# Mutating a nanobody against a Paraprevotella acyltransferase

The target was an acyltransferase from Paraprevotella, possibly just one domain of it.

Target sequence: MLSIGNDCTFSSTIIDVRKSVAIGNGCTFEDGVVIIDSDAHSLDFRDRRISEKDEANKINAAILIGDNVHVCIGSLILKGVTIGNNVRIGPYAVVTKSIPDNCVVEGNPARRTGYV

Starting nanobody, numbered sequentially along the chain: QVQLQESGGGLVQAGGSLRLSCAASGHTSSINFVGWFRQAPGKEREFVGAISWTLPYTSYADSVKDRFTISRDNAKNTVYLEMNNLKPEDTAVYYCAAKEGLDSYLERESDYDYWGQGTQVTVSS

All structures and binding effects below were computed, and none were measured.

## Glu100 to Asp

The first mutant shortened Glu100, a residue in the nanobody's CDR3 with no consistent target contact. The Asp variant was thought to leave the nanobody about as able to bind, so the parent sequence stayed. Asp made no lasting contact either, and the same charge on a shorter side chain probably changed little.

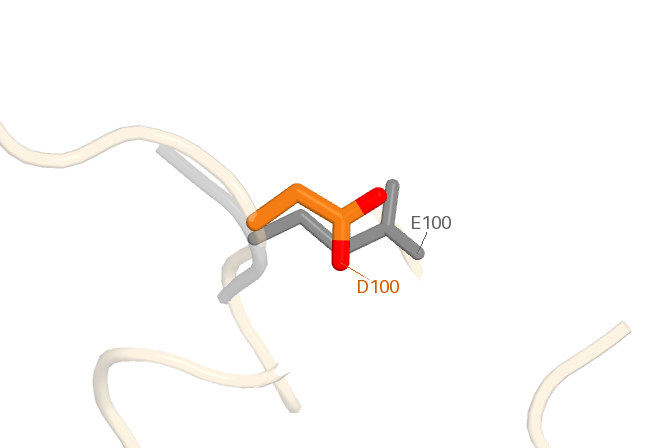
Glu100 to Asp, with the old side chain gray and the new one orange; target residues, blue in these close-ups, are too distant to appear. These views use one predicted model apiece and draw its polar contacts as dashes; the discussion ignores those that don't recur across predictions.

## Tyr105 to Phe

Tyr105 in CDR3 rested against the target's loop residues Ala61 and Gly80. Given Phe, the mutant was expected to roughly equal the parent sequence in binding, and Tyr was retained. Phe kept those contacts and also reached the target's Ile59 and Lys79, which suggested that the ring mattered more than the hydroxyl.

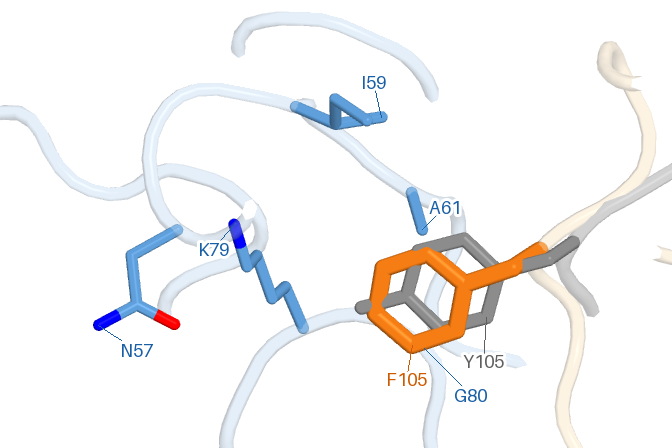
Tyr105 to Phe, beside target residues Ile59, Ala61, Lys79 and Gly80.

## Ser104 to His

Ser104 in CDR3 nestled against the target's Ala62, Leu64 and Gly80. It hydrogen-bonded to the Ala62 backbone, and its own backbone paired with that of Gly80. The predicted outcome of His for target engagement was a large loss, and it was discarded. The complex could not be modelled reliably. An imidazole ring was probably too bulky where the two backbones came so close.

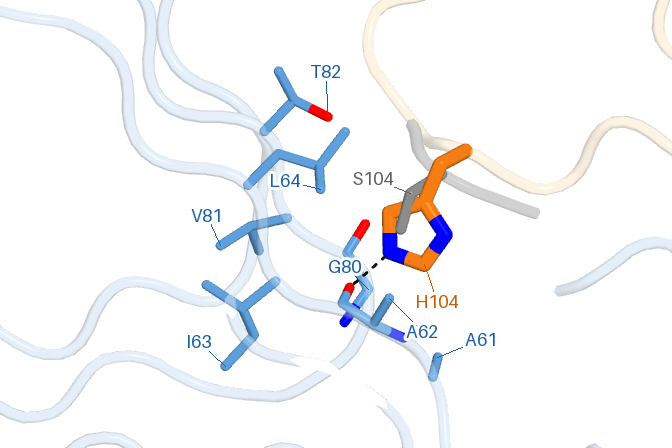
Ser104 to His, with the target's Ala62, Leu64, Gly80 and Thr82.

## Glu107 to Asn

Glu107 in CDR3 formed a salt bridge with the target's Lys19. The Asn variant was thought to leave the nanobody far less able to bind and was dropped. No dependable binding geometry emerged. Asn is both neutral and shorter, so losing the charge pair was the likely cause.

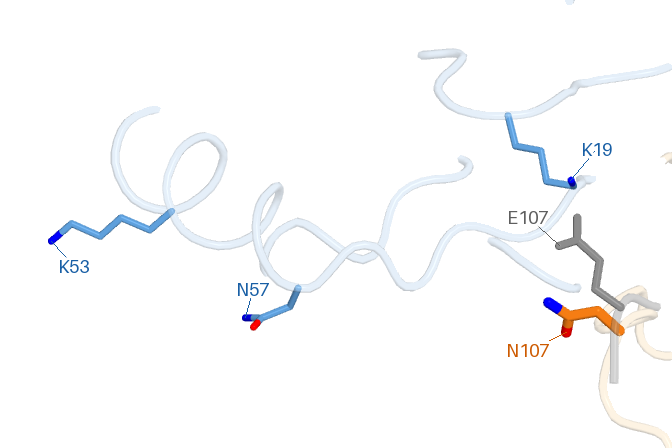
Glu107 to Asn, near the target's Lys19, Lys53 and Asn57.

## Tyr105 to Thr

This mutation replaced the ring lying against the target's Ala61 and Gly80. Given Thr, the mutant was expected to fall far short of the parent sequence in binding, so Tyr stayed. Its placement on the target was uncertain. A short, branched, polar side chain presumably could not cover the surface that Tyr and Phe did.

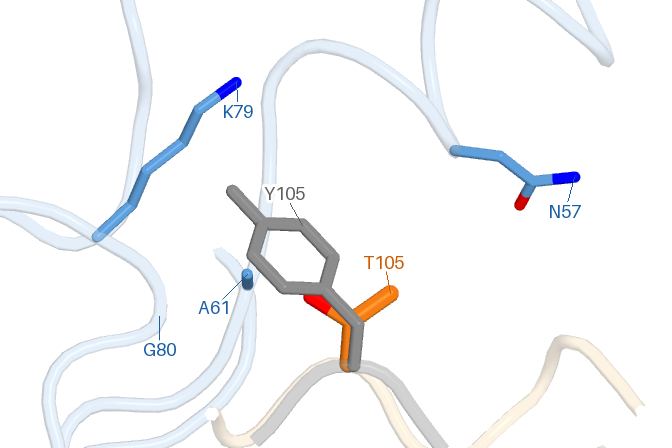
Tyr105 to Thr, with target residues Ala61, Lys79 and Gly80.

## Asn32 to Tyr and Asp111 to Tyr

Neither Asn32 in CDR1 nor Asp111 in CDR3 had regular contact with the target. The computed outcome of the two tyrosines was an improvement in engagement, and this became the parent sequence.

Tyr32 stayed off the target, while Tyr111 only grazed its Ile59. Elsewhere, the nanobody's Leu102 gained packing against the target's Thr82, and Ser104 traded its hydrogen bond to the Ala62 backbone for one to Thr82. CDR3 may have settled differently, but neither mutation could be credited alone.

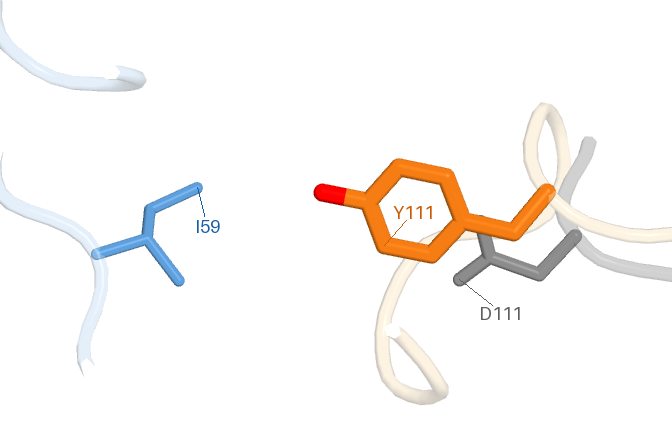
Asp111 to Tyr, with the target's Ile59.

## Tyr57 to Phe and Leu102 to Gln

Tyr57 in CDR2 covered the target's Ser20, Ala62 and Leu64. Leu102 in CDR3 made a backbone hydrogen bond to the target's Thr82 and leaned on Thr82, Ser98 and Ile99. The double mutant was thought to be much less able to bind and was not kept. It gave no trustworthy complex. The lost hydroxyl, the polar amide replacing leucine, or both could have been responsible.

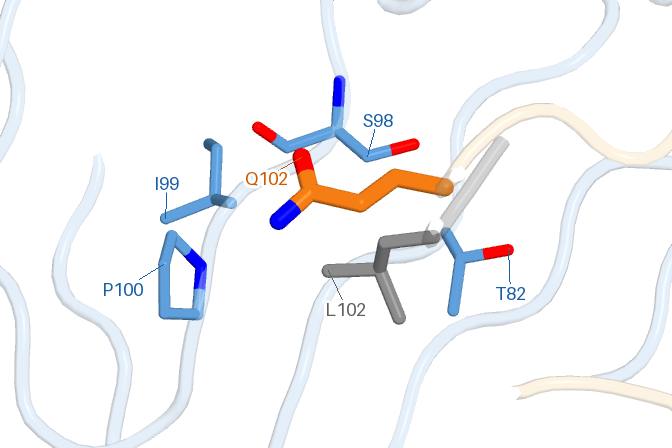
Leu102 to Gln, with target residues Thr82, Ser98, Ile99 and Pro100.

## Leu102 to His

Here Leu102, with its contacts to the target's Thr82, Ser98 and Ile99, was changed alone. Given His, the mutant was expected to fall short of the parent sequence in binding, and Leu remained.

His kept the backbone bond and the Ser98 contact but no longer packed against Thr82 or Ile99. The nanobody's Ser104 also lost Leu64 and switched its hydrogen bond from Thr82 back to Ala62. Leucine's nonpolar shape seemed to help seat this whole stretch of CDR3.

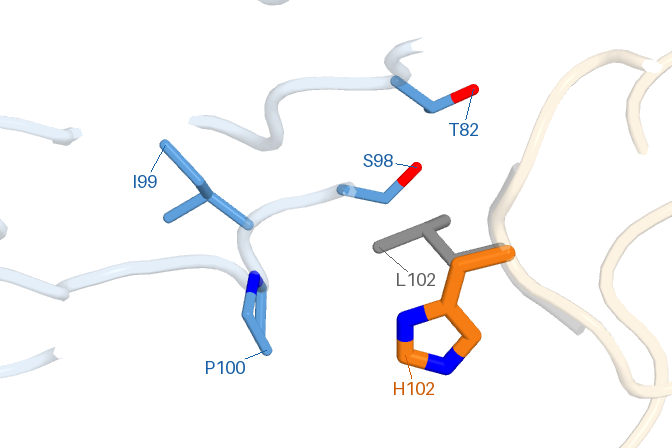
Leu102 to His, beside the target's Thr82, Ser98 and Ile99.

## Leu102 to Arg and Tyr105 to His

Leu102 still lay against the target's Thr82, Ser98 and Ile99, while Tyr105 now touched Ala61, Lys79 and Gly80. The predicted outcome of Arg and His together was a large loss of engagement, and both were rejected.

Arg102 retained the backbone bond to Thr82 but packed against Ser98 and Pro100, and His105 touched only Ala61. Ser104 shifted just as in the His102 mutant. Both substitutions added polarity and gave up packing, so either or both plausibly contributed.

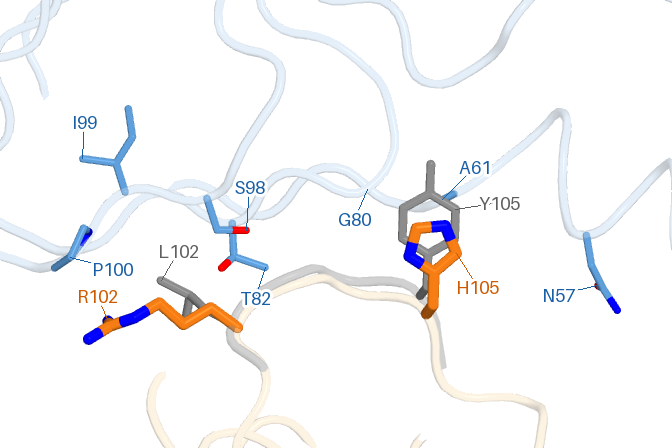
Leu102 to Arg and Tyr105 to His, with the target's Ala61, Gly80, Thr82, Ser98 and Pro100.

## Trp53 to Leu

Trp53 in CDR2 made no persistent target contact. The Leu variant was thought to leave the nanobody better able to bind, and it became the parent sequence. Leu also stayed clear of the target, so contacts did not explain the gain. A smaller side chain may have let neighboring loop residues settle more comfortably.

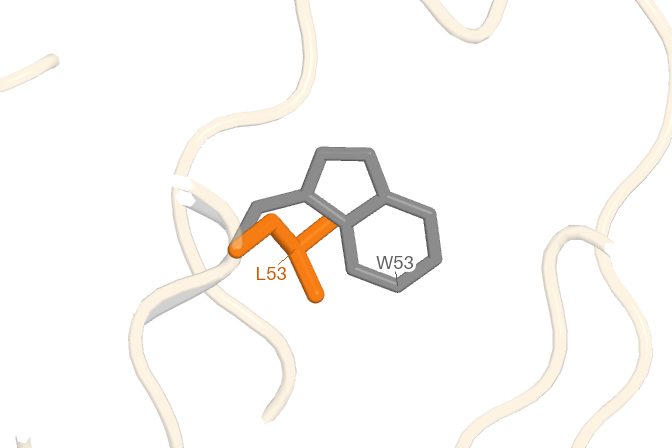
Trp53 to Leu, with no target residue near enough to show.

## Tyr57 to Phe and Tyr105 to Ser

Tyr57 lay across the target's Ser20, Ala62 and Leu64, and Tyr105 across Ile59, Ala61 and Gly80. Given Phe and Ser, the mutant was expected to bind far less well than the parent sequence and was set aside. No reliable arrangement was found. The earlier Thr result made Ser105 a plausible cause, leaving the effect of Phe57 unresolved.

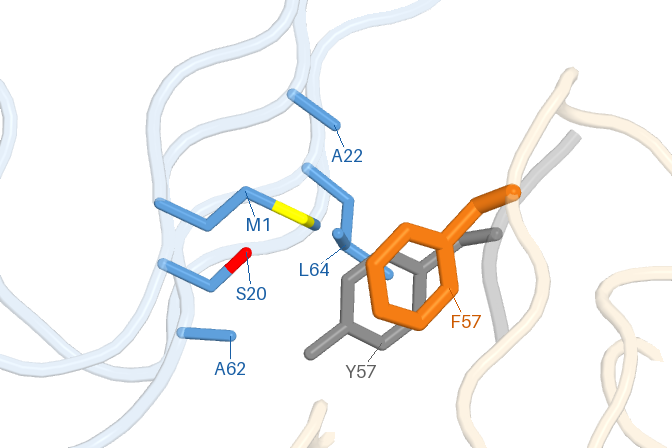
Tyr57 to Phe, with target residues Ser20, Ala22, Ala62 and Leu64.

## Ser104 to Thr and Tyr105 to Met

Ser104 touched the target's Ala62 and Leu64 and hydrogen-bonded to Gly80 and Thr82, while Tyr105 covered Ile59, Ala61 and Gly80. The computed outcome of Thr and Met was essentially no change in engagement, so the parent sequence stood.

Thr104 preserved the packing and the Gly80 backbone pairing, but bonded to the Ala62 backbone instead of Thr82. Met105 touched only Ile59. Apparently a small hydroxyl residue still fitted at 104, and a long, flexible, nonpolar chain could replace the ring, at least in this combination.

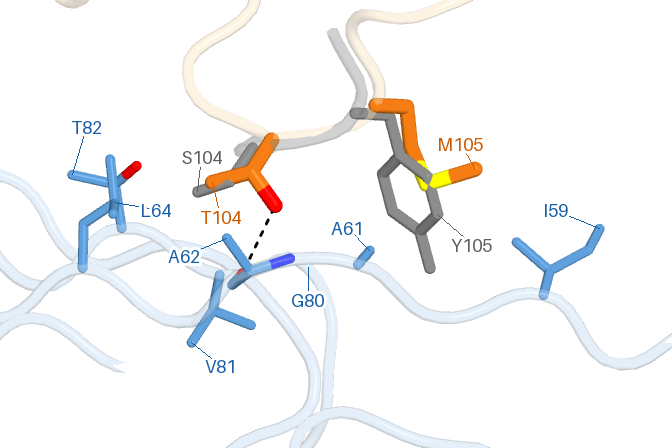
Ser104 to Thr and Tyr105 to Met, with the target's Ile59, Ala61, Ala62, Leu64, Gly80 and Thr82.

## Phe33 to Asn and Leu55 to Ala

Phe33 in CDR1 and Leu55 in CDR2 both pressed against Leu64 on a target strand, and Leu55 also reached Gly66. This variant was thought to leave the nanobody far less able to bind and was discarded. The modelled complex was too uncertain to interpret. Stripping hydrophobic cover from Leu64 was the likely problem, though the two mutations could not be separated.

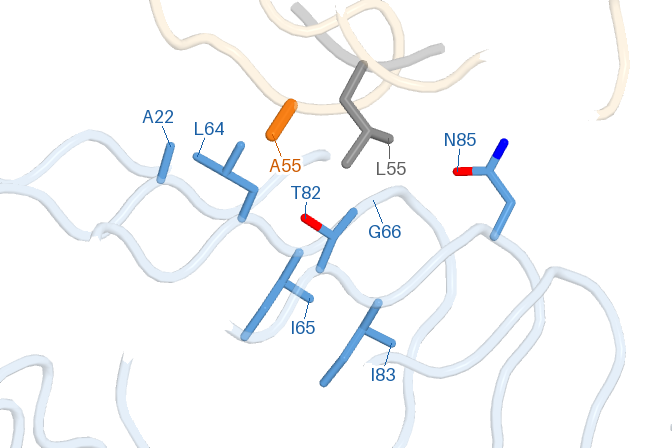
Leu55 to Ala, with target residues Ala22, Leu64, Gly66 and Thr82.

## Gly101 to Ser

Gly101 in CDR3 had no sustained contact with the target. Given Ser, the mutant was expected to surpass the parent sequence in binding, and it took over that role. Ser did not settle against the target either, so any explanation was indirect. Replacing glycine restricts the backbone, which may have steadied the adjoining Leu102.

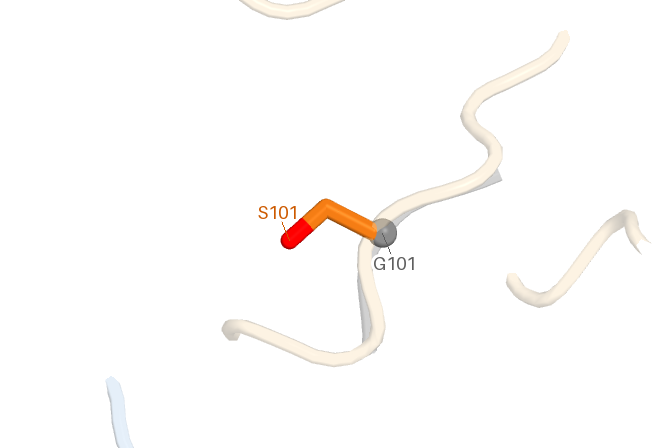
Gly101 to Ser, with no target residue close enough to be drawn.

## Leu102 to Val and Tyr105 to Leu

Leu102 sat against the target's Thr82 and Ser98, and Tyr105 against Ile59, Ala61 and Gly80. The predicted outcome of Val and Leu was a large loss of engagement, and neither was carried forward. No credible complex resulted. Both replacements were nonpolar but shorter, suggesting that reach or shape mattered at one or both sites.

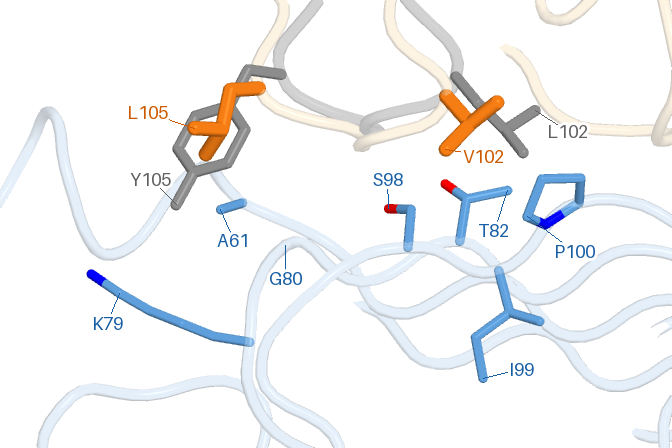
Leu102 to Val and Tyr105 to Leu, with the target's Ala61, Gly80, Thr82 and Ser98.

## Asp103 to Glu

Asp103 in CDR3 only brushed the target's Gly80, Thr82 and Ser98. The Glu variant was thought to leave the nanobody less able to bind, so Asp stayed. Glu did hydrogen-bond to both the backbone and side chain of Ser98, so the contacts did not account for the loss. Those bonds may not have repaid the cost of desolvating and ordering a longer charged side chain.

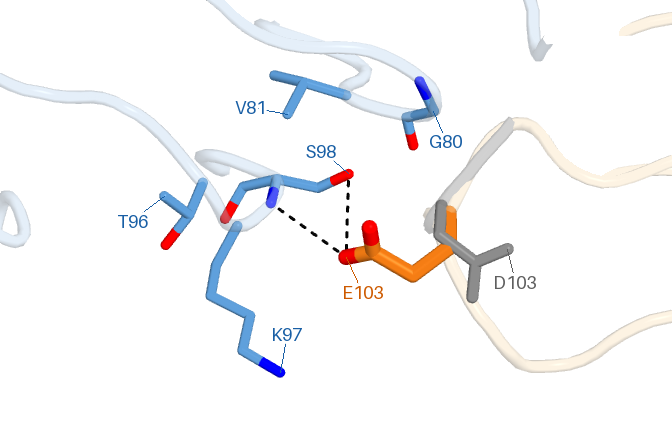
Asp103 to Glu, with target residues Gly80, Lys97 and Ser98.

## The final sequence and what this target favored

The best design carried Asn32 to Tyr, Trp53 to Leu, Gly101 to Ser and Asp111 to Tyr. It was predicted to bind far better than the starting nanobody, with a confidently modelled interface.

Final sequence: QVQLQESGGGLVQAGGSLRLSCAASGHTSSIYFVGWFRQAPGKEREFVGAISLTLPYTSYADSVKDRFTISRDNAKNTVYLEMNNLKPEDTAVYYCAAKESLDSYLERESYYDYWGQGTQVTVSS

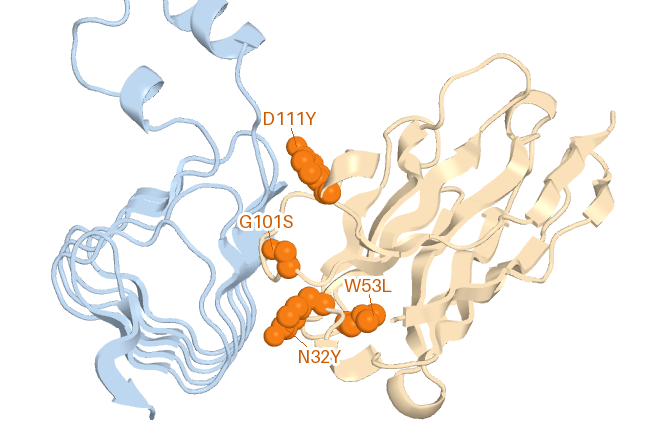
The final complex, with the target pale blue, the nanobody pale orange and the side chains that differ from the start as orange spheres.

The retained mutations all lay at positions with little or no direct target contact. The predictions favored tuning those while preserving the core, where the nanobody's Phe33, Leu55 and Tyr57 gave hydrophobic cover to the target's Leu64, and Tyr57 also reached Ser20 and Ala22. These three were only changed in double mutants, so their individual requirements remained open.

In CDR3, the predictions favored Leu102 against the target's Thr82 and Ser98, Asp over Glu at 103, and a small hydroxyl residue at 104 whose backbone could pair with the target's Gly80. Position 105 suited Tyr or Phe over the target's Ile59, Ala61 and Gly80, with Met tolerated alongside Thr104. Acidic Glu107 paired with the target's Lys19, while the nanobody's Arg108, never mutated, rested against Ile59.

The predictions argued against bulk at 104, small polar residues at 105, His at 102, neutral Asn at 107 and reduced cover over the target's Leu64. Extra hydrogen bonds alone did not ensure better predicted binding.